# Minibinder variants against phosphoglycerate mutase

The target was phosphoglycerate mutase from Acetobacteraceae.

Target sequence: MIVLRHCESEFNRLFTATRRDPGIADPPLSAHGHTQAEGLVQALAGQTIQRIIVSPFTRTLQTAAPVARALGLRPSVHPLIRERAAFSCDVGSPPAQLALAWPELDFSGLEETWWTTGIESPENVEERARIFRAEMSASPHWRNTLVVSHWGFLIAFTAASMENGSWRRIDPTEPLPAP

Starting binder sequence: MSILELLEKMEAEAKKNPLMRRYILKDVQVAKRRLEAYEKAKAEGSPAEREALIPFVQAMDYLEQLVSYNLEYATDEFLKLFDSLIEKYKKEFL

All structures, and the rankings drawn from their interfaces, were computed rather than measured.

## Mutant 1: R34→K

The starting design was the first template, meaning the best design so far, on which each mutant was built and judged. Binder R34, in helix 2, formed a salt bridge with target E126 and was changed to lysine.

The mutant ranked far worse and could not be placed reliably on the target. Lysine kept the charge, so arginine's longer reach and forked hydrogen-bonding tip probably mattered. The template kept R34.

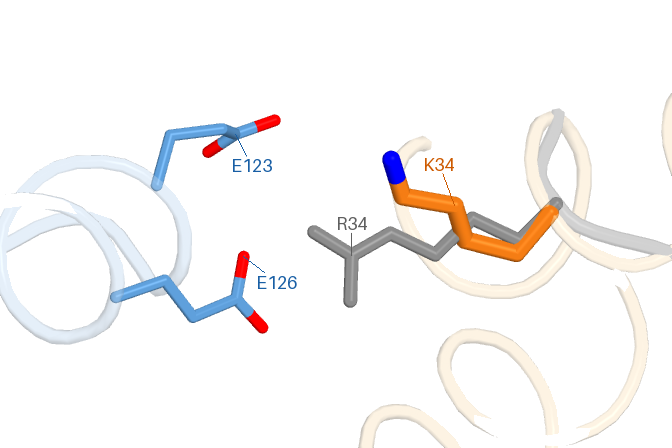
R34→K is overlaid on the template's pose, with the old side chain gray, the new one orange, and target E123 and E126 blue. Dashes in these pictures mark polar contacts in a single prediction; the discussion ignores those that don't recur across predictions.

## Mutant 2: Y69→E

In binder helix 3, Y69 lay against target F15 and F87. Glutamate took its place.

This was expected to hurt badly, and Y69 stayed. No dependable binding arrangement emerged. The likely cost was twofold: an aromatic ring was lost, and a charge that prefers water faced two nonpolar side chains.

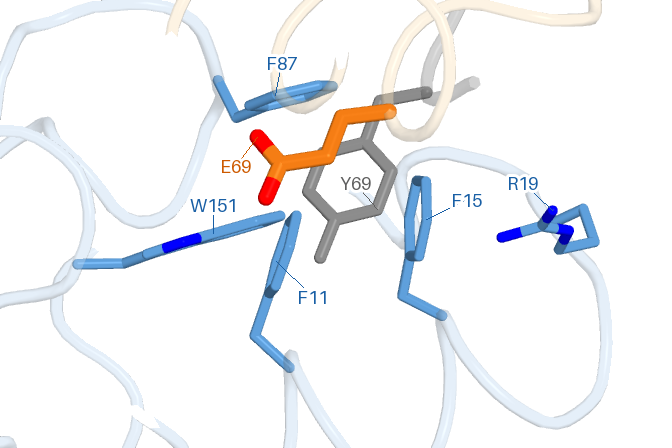
Y69→E is shown with target F11, F15, R19, F87 and W151.

## Mutant 3: R50→F

Phenylalanine replaced binder R50, which rested on target A178 from the early part of helix 3.

The ranking fell steeply, so the mutation was dropped. The prediction gave no trustworthy complex. A rigid ring may have fitted beside the target's terminal loop less easily than a flexible, polar side chain.

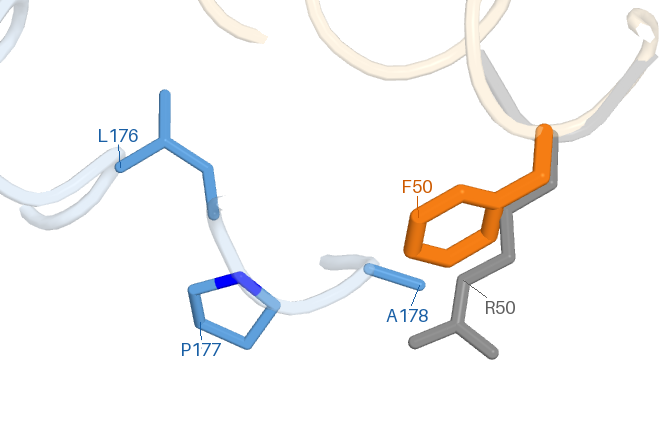
R50→F is overlaid on the template's pose beside target L176, P177 and A178.

## Mutant 4: K26→Q

Binder K26, in helix 2, only grazed target S121 and E123. It became glutamine.

This mutant ranked better and became the template. Q26 settled against target S121. Elsewhere, binder R34 gained a salt bridge to target E123, binder Q58 traded packing on target I155 for A159, and binder Y62 gained a hydrogen bond to target E126 while losing its packing on R84 and W151. A shorter, neutral side chain may have let the helix seat more comfortably, though the benefit could not be traced to one contact.

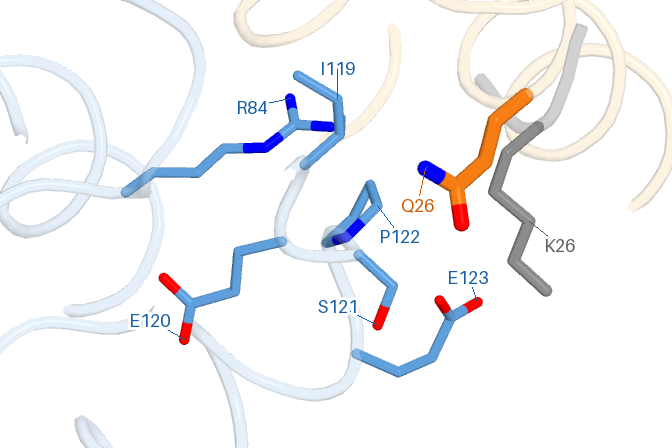
K26→Q is shown with target R84 and the stretch from I119 to E123.

## Mutant 5: R22→E and R50→Q

Two binder arginines changed together. R22 in helix 2, which brushed target I119, became glutamate, and R50, against target A178, became glutamine.

The pair ranked far better, and both were carried forward. Locally, E22 still brushed I119 and Q50 still met A178. Binder Q58 returned from target A159 to I155, binder D61 reached target W151, and binder Y62 left target E126 and regained R84. Removing positive charge may have suited a site bearing several arginines, but this mutant alone could not separate the mutations.

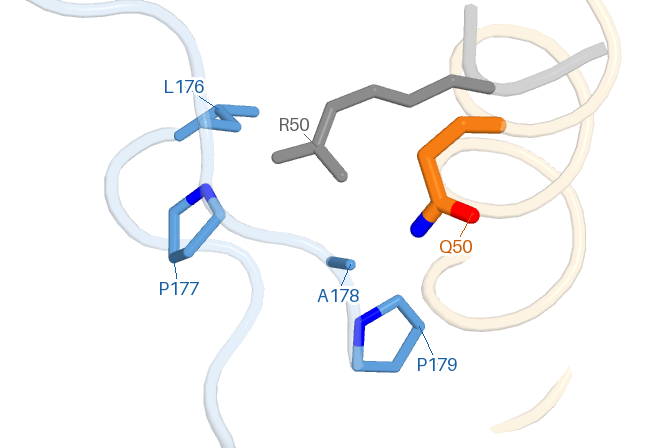
R50→Q is shown beside target L176, P177, A178 and P179.

## Mutant 6: Y62→V

From helix 3, binder Y62 touched target R84, P122, W151, G152 and I155, and hydrogen-bonded to the G152 backbone. It was shortened to valine.

Valine ranked far worse and was discarded. The binder's placement became uncertain, plausibly because a small branched side chain could neither span those residues nor supply the hydrogen bond.

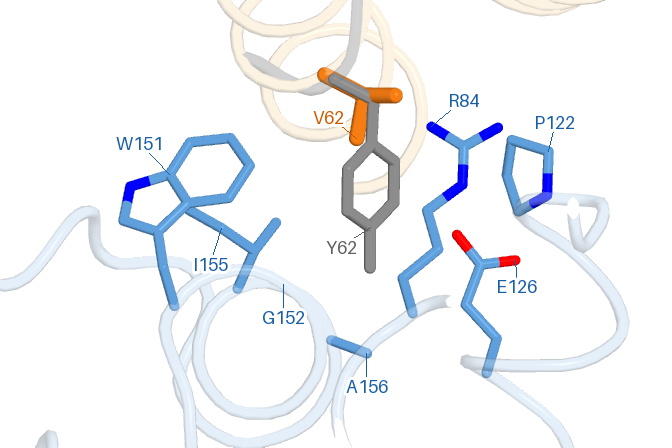
Y62→V is overlaid on the template's pose among target R84, P122, W151, G152 and I155.

## Mutant 7: Q26→Y and L66→I

Binder Q26, against target S121, became tyrosine, while binder L66, which met target F87 from helix 3, became isoleucine.

Together they were expected to hurt greatly, and neither was kept. No convincing complex was predicted. Tyrosine might have crowded the target, or isoleucine, which branches close to the backbone, might have fitted the helix poorly. Either or both could have been responsible.

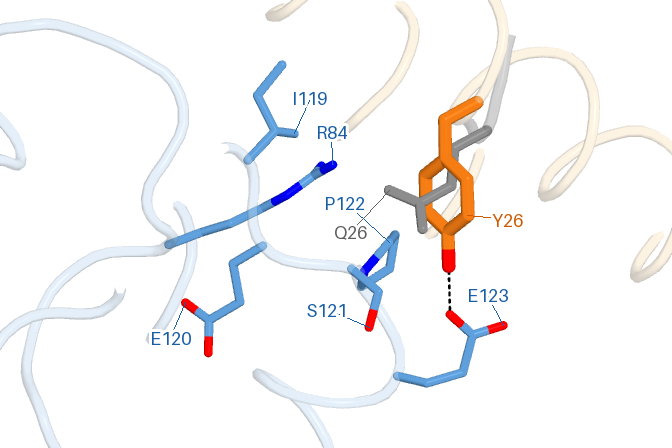
Q26→Y is shown with target R84 and residues I119 through E123.

## Mutant 8: Q50→R

Binder Q50, lying on target A178, was returned to arginine while E22 remained.

The ranking hardly moved, and the template kept Q50. R50 made no lasting target contact. Because this reversal undid half of mutant 5 at little cost, it pointed to R22→E as the main source of that gain, perhaps through longer-range electrostatics.

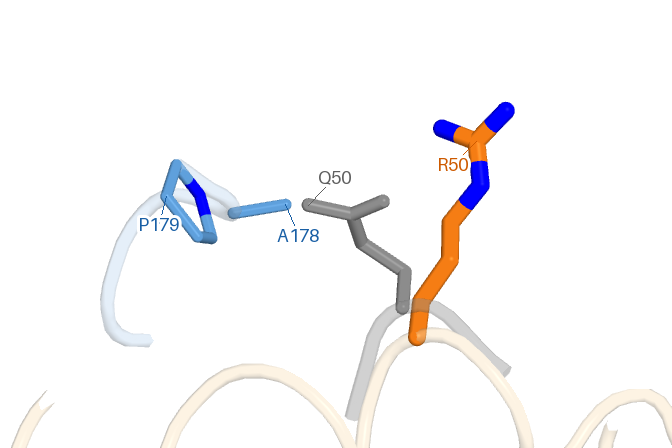
Q50→R is shown near target A178 and P179.

## Mutant 9: S68→E

Glutamate replaced binder S68, a helix 3 residue in glancing contact with target F15.

The mutant ranked about level with the template and was not adopted. E68 skimmed target F15 and R19 without forming a salt bridge. At a probably exposed rim, water may have screened much of the attraction between the opposite charges.

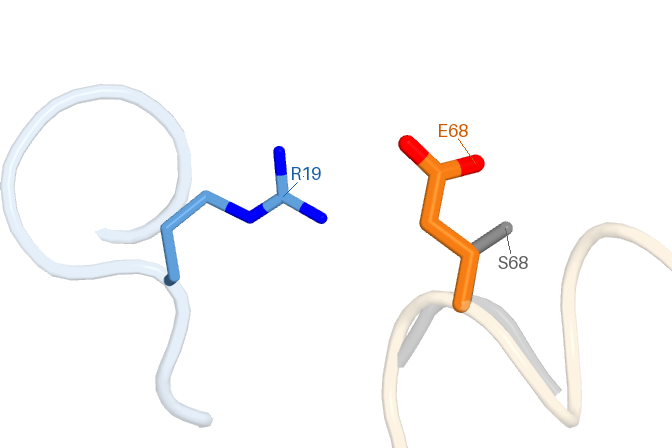
S68→E is shown near target R19.

## Mutant 10: Y73→K

Binder Y73, late in helix 3, had no consistent contact with the target. It was changed to lysine.

This was expected to help, and K73 entered the template. Lysine made no steady contact either, and neighbouring binder E72 lost its salt bridge to target R20. The contacts did not explain the improvement.

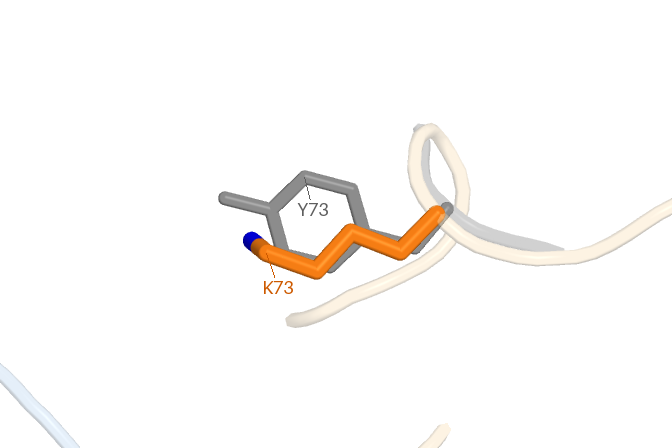
Y73→K is shown with no target residue close enough to draw.

## Mutant 11: Y23→H

In helix 2, binder Y23 leaned on target I119. Histidine was substituted.

There was no appreciable change in rank, so Y23 remained. H23 met I119 too, suggesting that a smaller ring gave enough surface and that the tyrosine hydroxyl contributed little.

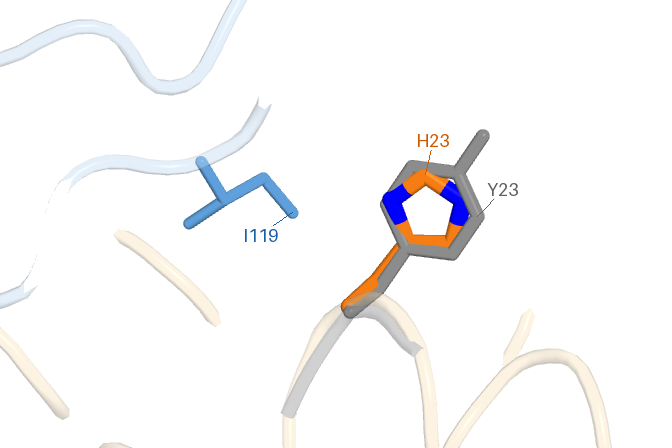
Y23→H is shown beside target I119.

## Mutant 12: V30→K

Binder V30, in helix 2, sat against target P122 and was replaced by lysine.

The result ranked far worse, leaving the template unchanged. No reliable bound position was found. Valine probably fitted closely against the proline ring, where a long, charged side chain would have lacked room and access to water, even with target glutamates nearby.

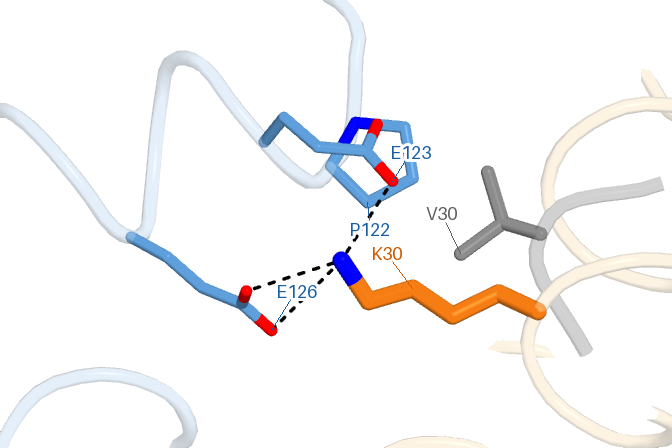
V30→K is shown with target P122, E123 and E126.

## Mutant 13: Q50→W

Tryptophan replaced binder Q50, whose contact was target A178.

It ranked worse and was set aside, although W50 covered both target P177 and A178. As with phenylalanine, an aromatic ring seemed less suitable here than a flexible polar group. The added contact may not have repaid the cost of accommodating its bulk.

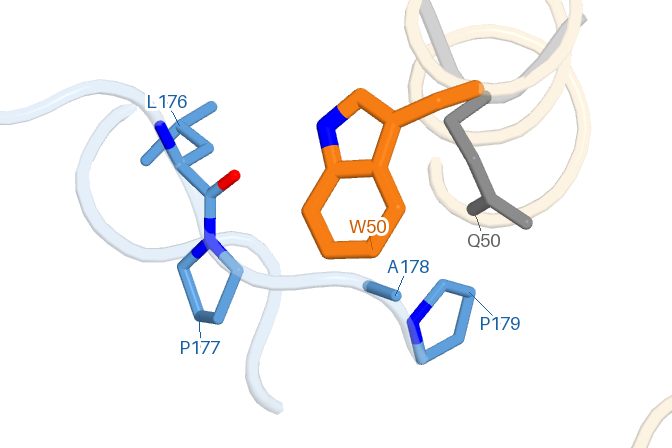
Q50→W is shown along target L176, P177, A178 and P179.

## Mutant 14: Q50→R with K73 present

Arginine again replaced binder Q50 beside target A178, this time in the template carrying K73.

The two designs ranked about equally, and Q50 was retained. R50 made only faint contact with A178, which suggested that close packing at this position mattered little.

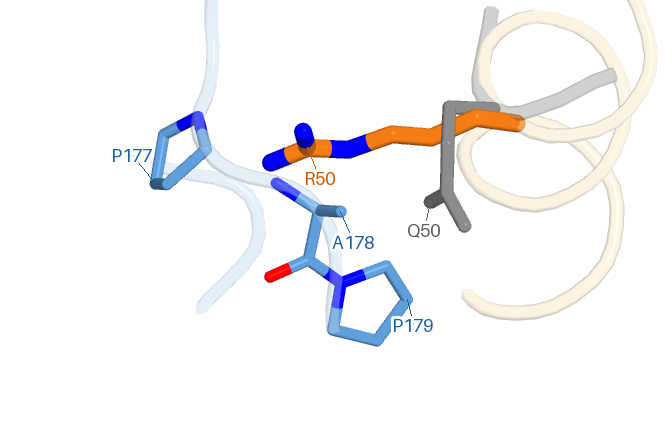
Q50→R is shown with target P177, A178 and P179.

## Mutant 15: Y62→M

Methionine replaced binder Y62, which contacted target R84, P122, W151, G152 and I155 and hydrogen-bonded to the G152 backbone.

A large drop in rank followed, so tyrosine stayed. M62 kept target P122 and I155 and reached V125 and A156, but lost the other contacts and the hydrogen bond. Binder Q58 gained a hydrogen bond to the target A156 backbone and packing on A159, while binder D61 and L66 lost target W151 and F87, respectively. Taken with valine, this implied that nonpolar character alone could not replace tyrosine's ring and hydroxyl.

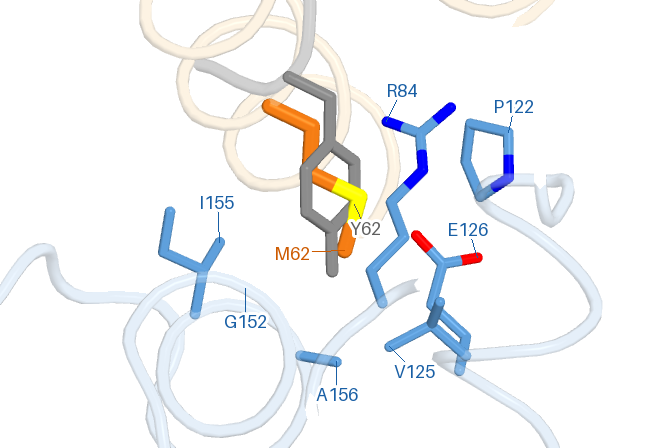
Y62→M is shown among target R84, P122, V125, G152, I155 and A156.

## Mutant 16: Y23→M

Binder Y23, resting on target I119, was changed to methionine.

The mutation was expected neither to help nor to hurt, and it was not carried forward. M23 preserved the I119 contact. With three different side chains ranking alike, this position appeared to have no need for an aromatic ring.

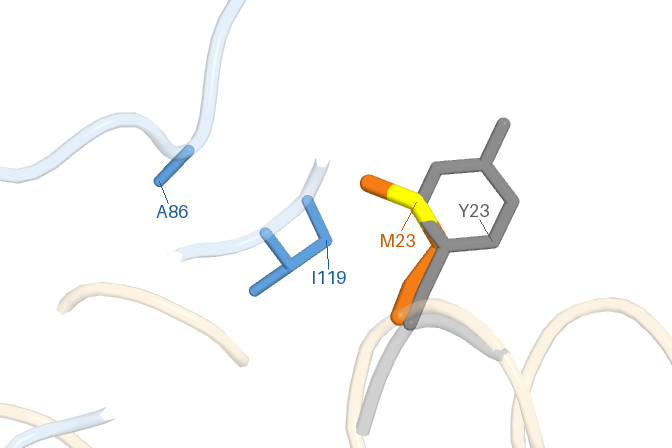
Y23→M is shown with target A86 and I119.

## Mutant 17: L66→M

Binder L66 touched target F87 from helix 3. Methionine was introduced in its place.

The mutant ranked better and became the template. M66 retained F87 and also reached target R84, A86 and I119. Binder Q26 gained contact with target P122, and binder Q58 added a hydrogen bond to the target A156 backbone. Methionine's longer, unbranched chain probably extended between target loops that leucine could not span.

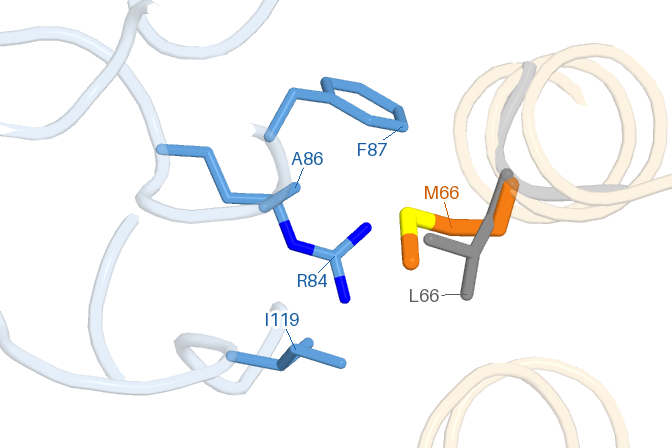
L66→M is shown among target R84, A86, F87 and I119.

## The design with R22→E, K26→Q, R50→Q, L66→M and Y73→K

Mutant 17 was the best design overall. It ranked far better than the start, and its interface was predicted with confidence.

Final binder sequence: MSILELLEKMEAEAKKNPLMREYILQDVQVAKRRLEAYEKAKAEGSPAEQEALIPFVQAMDYLEQMVSYNLEKATDEFLKLFDSLIEKYKKEFL

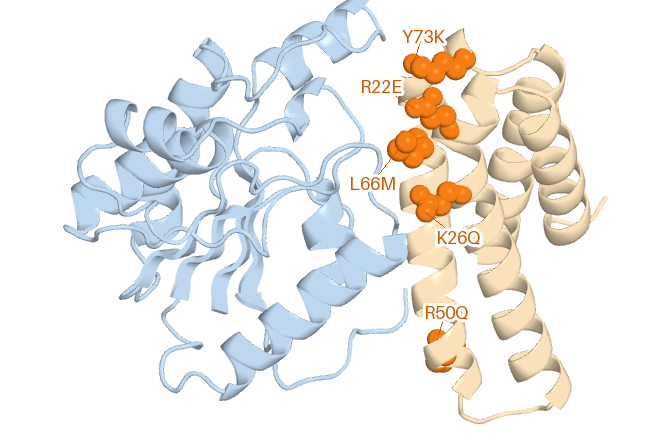
The final complex is shown with the target pale blue, the binder pale orange, and side chains that differ from the start as orange spheres.

## What the predictions favored

Two binder helices carried the modelled interface. On helix 3, the predictions favored tyrosine at 62 for its packing and hydrogen bond to target G152, methionine at 66 to reach between target F87 and I119, and tyrosine at 69 against the target's phenylalanines. Binder L53, I54 and V57 lay along the target's terminal loop, and binder Q58, D61 and Q65 met the helix bearing target W151 and I155, though none of these was varied.

On helix 2, they favored neutral glutamine at 26, compact valine at 30 against target P122, and arginine at 34 to pair with target E126. Binder D27 and R33, also never varied, formed salt bridges with target R84 and E123. Glutamate at binder position 22 and lysine at 73 appeared preferable despite little or no direct contact, while positions 23 and 68 tolerated the replacements tried.

The predictions argued against charges at binder positions 30 and 69, lysine at 34, smaller nonpolar residues at 62, and the combination of Y26 with I66. At position 50, they favored a flexible polar residue, glutamine or arginine, over an aromatic ring.